Nanobody edits against an AsnC family transcriptional regulator

The site on this AsnC family transcriptional regulator posed a problem of mixed chemistry. A helix presented leucine, alanine and tyrosine among glutamates and arginines, with loop and strand residues nearby. A binder had to cover nonpolar surface while leaving the neighbouring charges paired or in water. All structures and outcomes described here were computed, not measured.

Target sequence: MSTCVFIQIRCRPGSTYRVAEEVALREIHSELYSTSGDYDLLMKLYIPSGKDIGVYINDNLLDIEGIERSLTTMTFKAF

Starting nanobody sequence: QVQLQESGGGLVQAGGSLRLSCAASAAPIEYYGMGWYRQAPGKERAAAAAATTSGRLYAADSVKGRFTISRDNAKNTVYLQMNSLKPEDTAVYYCAALDRDNLRFDYWGQGTQVTVSS

The two are predicted to dock like this:
């Protein structure tokens, strides 16, 4: 059973598409959107059961060049 | 829309090398993230290697250090150099391109068979 999380990503100016392309090539997301506001991308992904969420995100996402910061929102139940 | 055709597959002994080619037409590959996928008998199709439009390269852990993706924009061609081949590398290999607008792998070649004998 996997855990659904949402990640908001703030990208360095001019790098949002490049970051989105790298996410897509890694195929880690189920949904990916560009957004307005303090963050540039909103990602929905599923963390495989048995994986540490922080480690999984670090290993699969945070080494992408152009990410300035991220905010992970965990979910508990989908309605 | 970009069209892709793989070539270069075949039978090779374990420890050998093979270079796959993916010729593209109808659009320049320089505008597409490109990837190589493989599907072994009885398994799901899985990513082997990928290259961004900016030239950054990625490889799956199972092939890291052995497989290298490259592109030649002048020839409109993507390559997969496969070294130190193992029987578990036996699969159909597919070239694929990301759609520029939705960032999904929507464009696929027909595949080329690679068979590694022990």
């Amino acid at each position: 059973m996997s855990t659904c999380v949402f990640i908001q990503i703030r990208c360095r100016p001019g790098s949002t598409y490049r970051v989105a392309e790298e996410v897509a090539l890694r195929e880690i997301h189920s949904e990916l959107y560009s957004t307005s506001g303090d963050y540039d991308l909103l990602m929905k992904l599923y963390i495989p059961s048995g994986k540490d969420i922080g480690v999984y995100i670090n290993d699969n996402l945070l080494d992408i060049e152009g990410i300035e910061r991220s905010l992970t929102t965990m979910t508990f139940k989908a309605f | 829309q970009v069209q892709l055709q793989e070539s270069g597959g075949g039978l090779v002994q374990a420890g050998g090398s093979l270079r796959l080619s993916c010729a593209a037409s109808a659009a320049p590959i320089e505008y597409y993230g490109m990837g190589w996928y493989r599907q072994a008998p009885g398994k799901e199709r899985a990513a082997a290697a990928a290259a961004t439009t900016s030239g950054r390269l990625y490889a799956a852990d199972s092939v890291k250090g052995r497989f290298t993706i490259s592109r030649d924009n002048a020839k409109n061609t993507v390559y997969l150099q496969m070294n130190s081949l193992k029987p578990e590398d036996t699969a159909v290999y597919y070239c694929a391109a990301l759609d520029r607008d939705n960032l999904r792998f929507d464009y696929w070649g027909q595949g080329t068979q690679v068979t590694v004998s022990s």

Numbering ran sequentially along each chain rather than following an antibody scheme. In the starting model, the binder's CDR2 and CDR3 loops lay against the helix, and its framework Tyr37 hydrogen-bonded to target Glu27. Each round was compared with the running best, initially this design.

1. Y58A+L98I+R100N+L103V was expected to hurt binding. Binder Tyr58 had hydrogen-bonded to target Glu22, and the backbone of binder Arg100 to target Tyr17, while the two leucines covered the helix from target Tyr17 to Leu25. The variant could not be placed reliably, so lost helix coverage was only a possible cause. The starting design was kept.

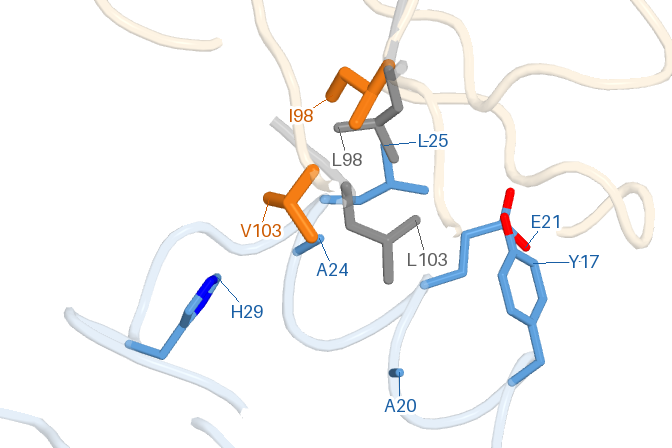
L103V and L98I laid onto the earlier pose near target Tyr17, Ala24 and Leu25, with old side chains gray, new ones orange and target residues blue. In every panel, a dashed line is a polar contact in that particular model; the description keeps to bonds found in a majority of the models.

2. Y32F+T52V+Y58F+F105W was also expected to hurt, and was set aside. The edits removed three hydroxyls, including that of binder Tyr58, a hydrogen-bond partner of target Glu22, and enlarged a ring that had rested on target Leu25 and Glu27. A less polar surface may have suited the acidic helix poorly, but no dependable pose emerged to show this.

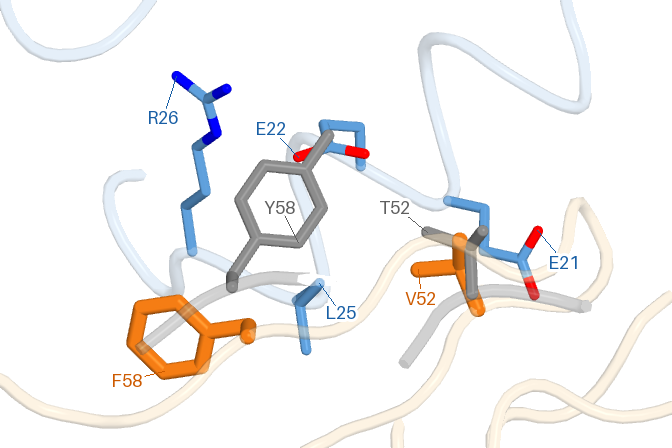
T52V and Y58F beside target Glu21, Glu22, Leu25 and Arg26.

3. The pair G33V+L103I was expected to hurt and was dropped. Binder Gly33 had grazed target Glu21 and Leu25, and binder Leu103 had lain against target Tyr17, Ala20 and Glu21. Both replacements branch near the backbone and might have crowded the helix, although the variant's placement was uncertain.

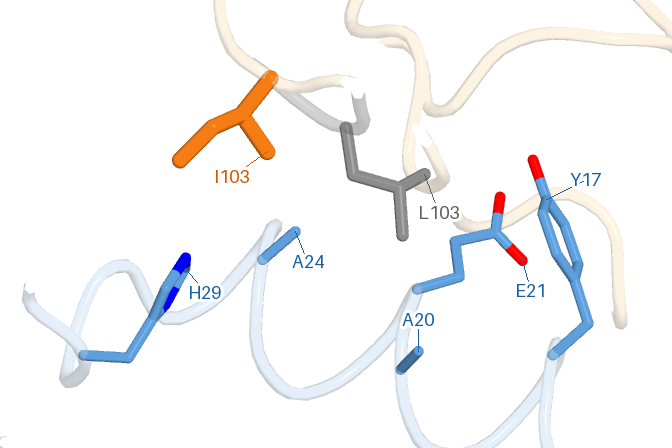
L103I laid onto the earlier pose near target Tyr17, Ala20 and Glu21.

4. G33T+Y58L+L98S+L103F was expected to hurt, leaving the starting design in place. Among these edits, a small polar serine replaced binder Leu98, which had covered target Ala24 and Leu25. That plausibly sacrificed a nonpolar match, but with four edits and no trustworthy pose, the cause remained open.

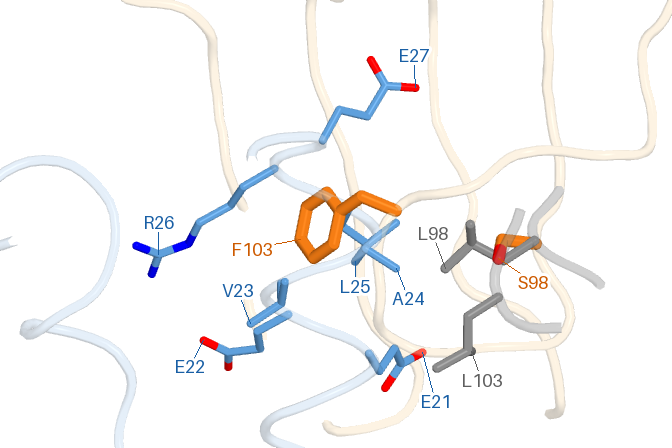
L103F and L98S laid onto the earlier pose beside target Glu21 through Glu27.

5. S54Y+Y58L+R100K was expected to help greatly. Binder Ser54 had scarcely reached target Arg18, whereas the new tyrosine lay against it and hydrogen-bonded to target Glu22. Binder Leu58 still touched target Glu22 and Arg26, without its predecessor's hydrogen bond, and binder Lys100 preserved the backbone bond to target Tyr17. Tyrosine suits adjacent arginine and glutamate by offering both a flat face and a hydroxyl, though its contribution was not isolated. All three edits were carried forward.

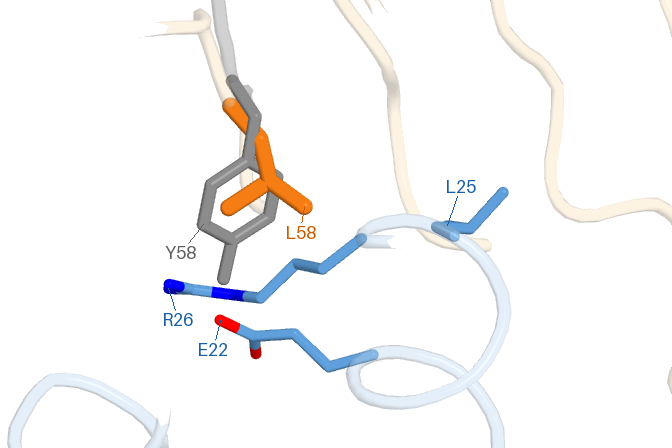
Y58L beside target Glu22, Leu25 and Arg26.

6. A51L+T52M+L58Y+L103W was expected to help and became the running best. In a shifted pose, binder Trp103 contacted target Ala20, Glu21 and Ala24, hydrogen-bonded to the backbone of target Ala20, and used its own backbone to bond to target His29. An indole supplies both a broad nonpolar face and a donor that leucine lacks, which may have contributed. Binder Met52 kept the threonine's contacts with target Glu21 and Leu25, the restored binder Tyr58 settled on target Leu25, and binder Leu51 made no lasting contact.

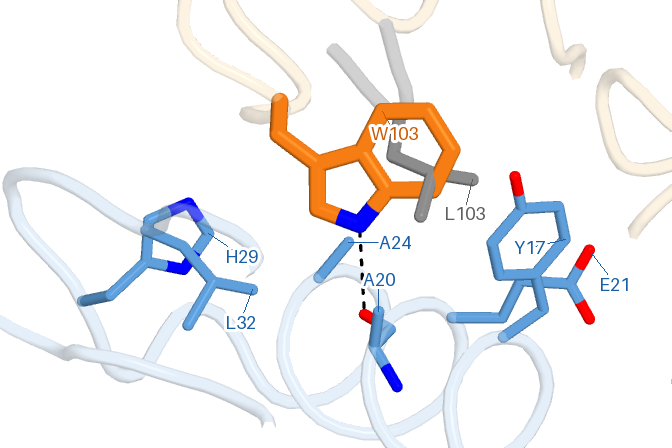
L103W among target Ala20, Glu21, Ala24 and His29.

7. M52T+Y54S+L57P+N102D was expected to hurt badly and was discarded. Serine at binder position 54 lost the ring's contact with target Tyr17, and binder Asp102 lacked the asparagine's backbone bond to target His29. Binder Thr52 still met target Glu21 and Leu25, while binder position 57 remained off the interface. Losing a foothold in each of two loops offered a reasonable explanation.

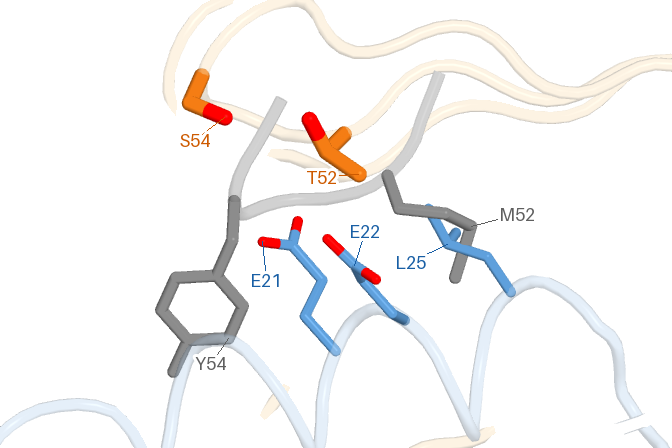
M52T and Y54S near target Glu21, Glu22 and Leu25, with the old binder laid onto the new pose.

8. M52T+Y54S+N102D+W103L was likewise expected to hurt badly. The pose moved, and binder Leu103 touched target Tyr17, Ala20 and Glu21 without either of the tryptophan's hydrogen bonds. Binder Ser54 only brushed target Arg18, and binder Asp102 had no stable partner. New hydrogen bonds from binder Thr53 to target Glu21 apparently did not compensate, and the round 6 design stood.

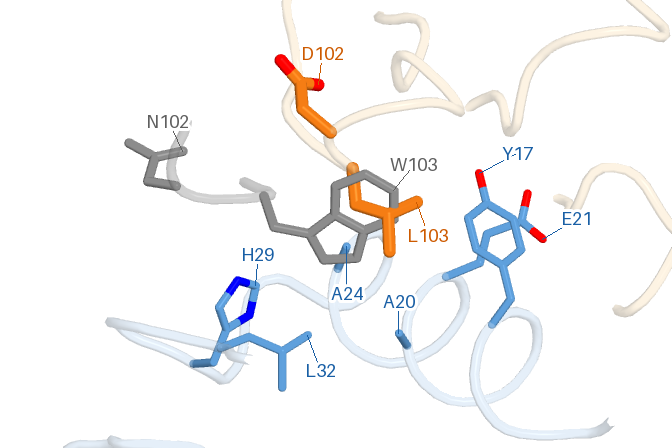
W103L and N102D near target Tyr17, Ala20, Glu21 and His29.

9. Y31F+R104N was expected to hurt severely and was not kept. Binder position 31 had no persistent target contact with either ring. Binder Arg104 had rested on target His29 and bonded to the backbone of target Ser30, whereas the shorter asparagine bonded only to that histidine. Binder Asn102 also lost its bond to target His29, and binder Trp103 its contact with target Ala24, suggesting a wider loosening of CDR3.

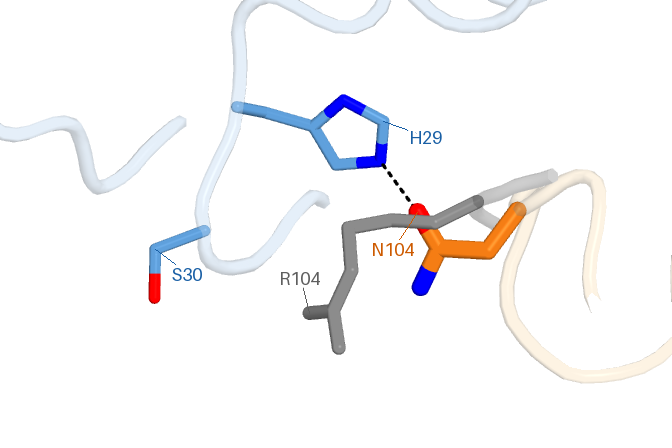
R104N beside target His29 and Ser30.

10. Y54F+W103A was expected to hurt greatly, so the running best was unchanged. Binder Phe54 met target Tyr17 as the tyrosine had. Binder Ala103 kept the backbone bond to target His29 and touched target Leu32, but surrendered the indole's contacts with target Ala20, Glu21 and Ala24. A methyl group was probably too small to cover this surface.

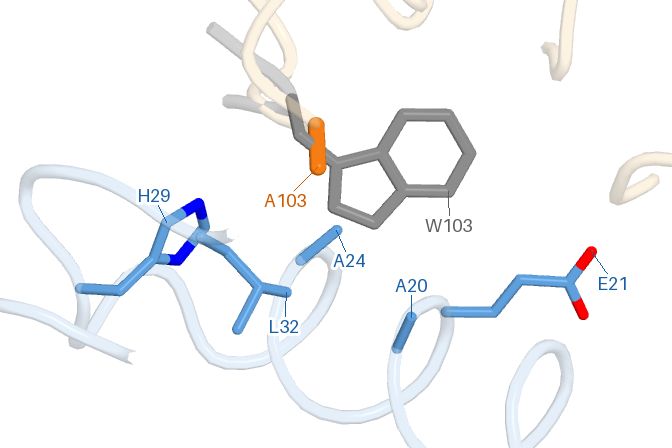
W103A among target Ala20, Ala24, His29 and Leu32.

11. Y54F+N102D was expected to help, and both edits were adopted. Binder Phe54 stayed on target Tyr17, and binder Asp102 retained the backbone bond to target His29. Elsewhere, binder Arg56 no longer sat near the like charge of target Arg18, but binder Arg104 lost its bond to target Ser30. These contacts did not clearly explain the gain. The result did suggest that W103A had been the damaging edit in round 10.

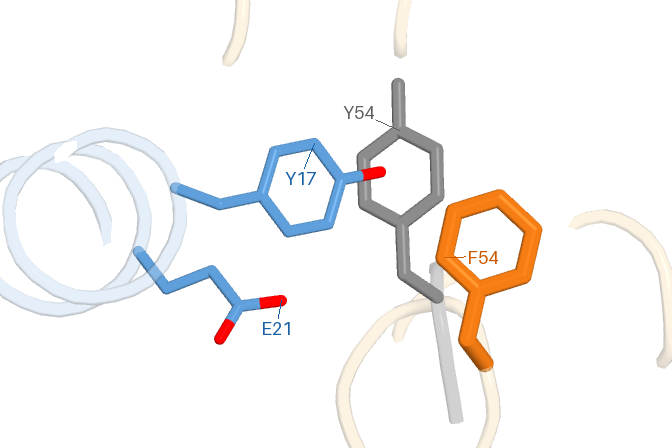
Y54F beside target Tyr17 and Glu21.

12. F54S+L57P+R104N was expected to hurt and was rejected. The binder shifted, and none of the three new residues held a target contact. Gone were the contacts of binder Phe54 with target Tyr17 and of binder Arg104 with target His29, along with the bond from binder Asp102 to that histidine. The shorter side chains at binder positions 54 and 104 seemingly could not reach their partners in this pose.

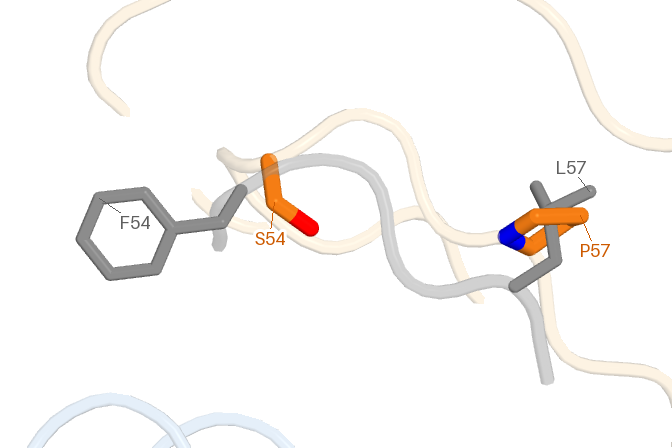
F54S and L57P, with the old binder laid onto the new pose and no target residue near enough to draw.

13. Y31F+R104N, now applied to the round 11 design, was again expected to hurt severely. Binder Phe31 stayed off the interface, binder Asn104 exchanged the arginine's packing against target His29 for a hydrogen bond, and binder Trp103 lost touch with the same histidine. One polar bond may have been a poor substitute for covering that ring, although an indirect effect of Y31F could not be excluded. Neither edit was retained.

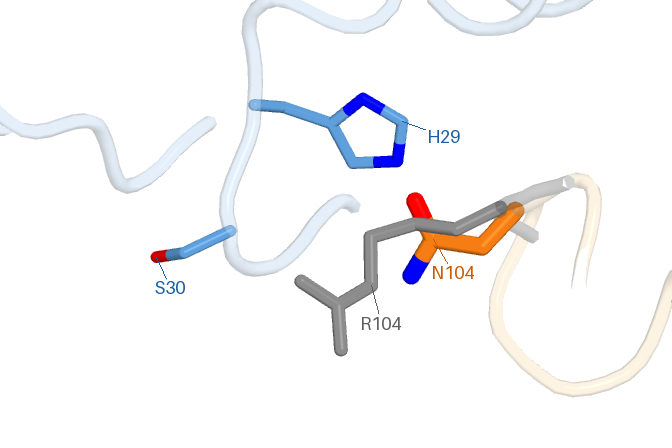
R104N with target His29 and Ser30.

14. M52T+Y58W+D102N+W103L was expected to make little difference, and the running best stayed. In a shifted pose, binder Leu103 lay on target Tyr17, Ala20 and Glu21, while binder residues 102 to 104 let go of target His29. Binder Trp58 and Ala47 now met target Arg26, and the alanine's backbone bonded to target Glu27. These gains may have offset the losses, suggesting that binder Met52 and Trp103 were replaceable in some settings.

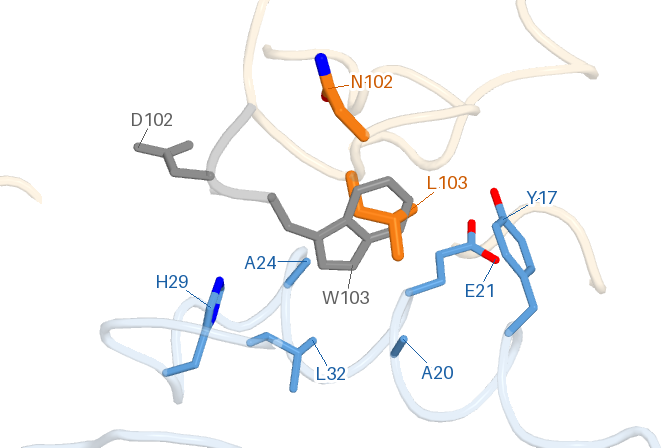
W103L and D102N near target Tyr17, Ala20, Glu21 and His29.

15. R56K+L98F+R104F+F105L was expected to hurt badly and was abandoned. The salt bridge from binder position 56 moved from target Glu21 to Glu22. Binder Phe98 spread over target Glu21, Ala24 and Leu25, binder Leu105 met target Glu27 instead of the helix, and binder Phe104 remained on target His29. The accompanying shift cost hydrogen bonds from binder Asp102 and Trp103 to target His29 and Ala20, respectively, which perhaps outweighed the added packing.

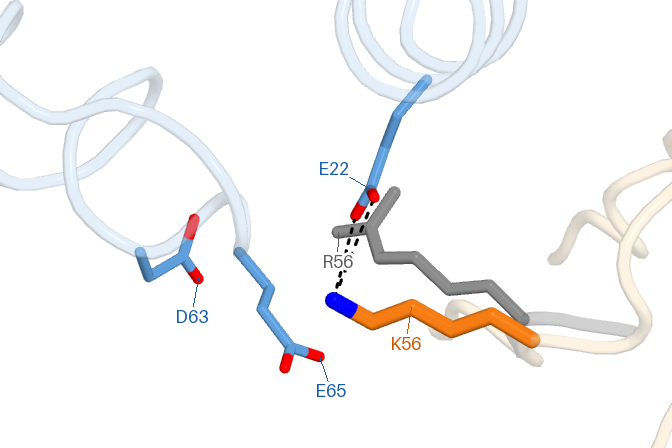
R56K near target Glu22, Asp63 and Glu65, with the old binder laid onto the new pose.

16. L57P+R104N+F105R+D106A was expected to help, and all four edits entered the running best. The pose changed, with binder Asn104 now lying against target Glu31 and hydrogen-bonding to the backbone of target Leu32. Binder Arg105 gave up the phenylalanine's hold on target Ala24 and Leu25, and binder Pro57 and Ala106 had no stable contacts. An amide is well suited to exposed strand backbone. Because R104N had featured in three setbacks, its companions probably enabled this arrangement, but no single edit could be credited.

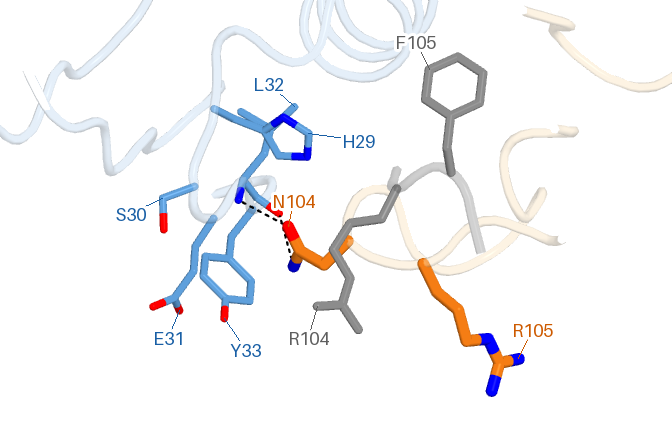
R104N and F105R near target His29 through Tyr33, with the old binder laid onto the new pose.

17. Y32L+G33R+Y58N+N104L was expected to hurt greatly and was not adopted. Binder Gly33 had bonded through its backbone to target Glu21, which binder Tyr32 only skimmed, and binder Tyr58 had rested on target Arg26. Arginine may have crowded the glycine's close approach, and leucine lacked the amide of binder Asn104. Without a reliable pose, both explanations remained conjecture.

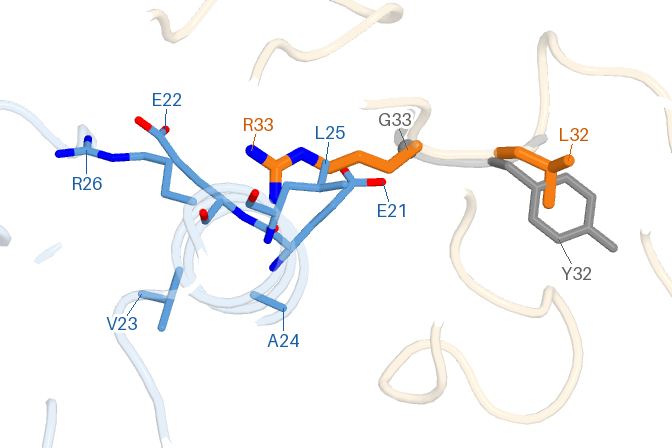
G33R and Y32L laid onto the earlier pose beside target Glu21 through Arg26.

The round 16 design was the best overall, with a confidently modelled interface and predicted binding far better than that of the start. Its net edits were A51L+T52M+S54F+L57P+R100K+N102D+L103W+R104N+F105R+D106A.

Final sequence: QVQLQESGGGLVQAGGSLRLSCAASAAPIEYYGMGWYRQAPGKERAAAAALMTFGRPYAADSVKGRFTISRDNAKNTVYLQMNSLKPEDTAVYYCAALDKDDWNRAYWGQGTQVTVSS

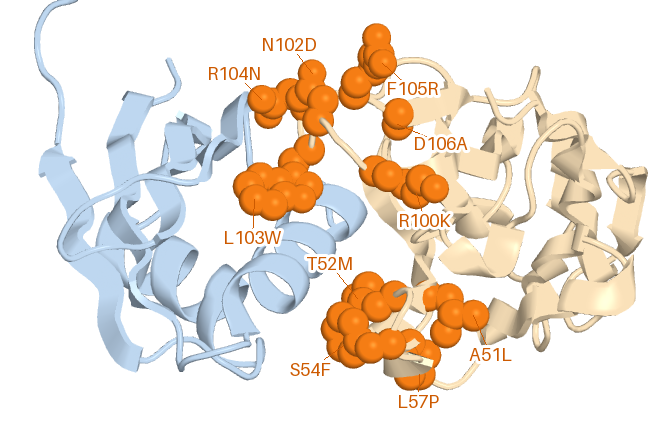
The whole final complex, with the target pale blue, the binder pale orange and side chains that differ from the start shown as orange spheres.

Overall, the predictions favored nonpolar cover for the helix, bordered by polar partners. Binder Met52, Leu98 and Tyr37 surrounded target Leu25, while the rings of binder Phe54 and Tyr58 lay on target Arg18 and Arg26. Binder Arg56 and Arg45 formed salt bridges with target Glu22 and Glu27, and binder Gly33 and Thr53 hydrogen-bonded to target Glu21. In CDR3, the favored arrangement placed a large aromatic beside a small amide: binder Trp103 spanned target Tyr17, Ala20, Leu32, Tyr33, Ser34 and Leu41, and binder Asn104 engaged the strand backbone.

The predictions disfavored variants that replaced binder Gly33, returned binder position 54 to serine, or reduced binder position 103 to alanine, although each of these edits came with others. Leucine at binder position 103 held level with tryptophan in only one combination, and N102D, L57P and R104N each appeared in both gains and losses. Such edits were favored only in particular company, in designs that kept aromatic side chains at binder positions 54 and 103.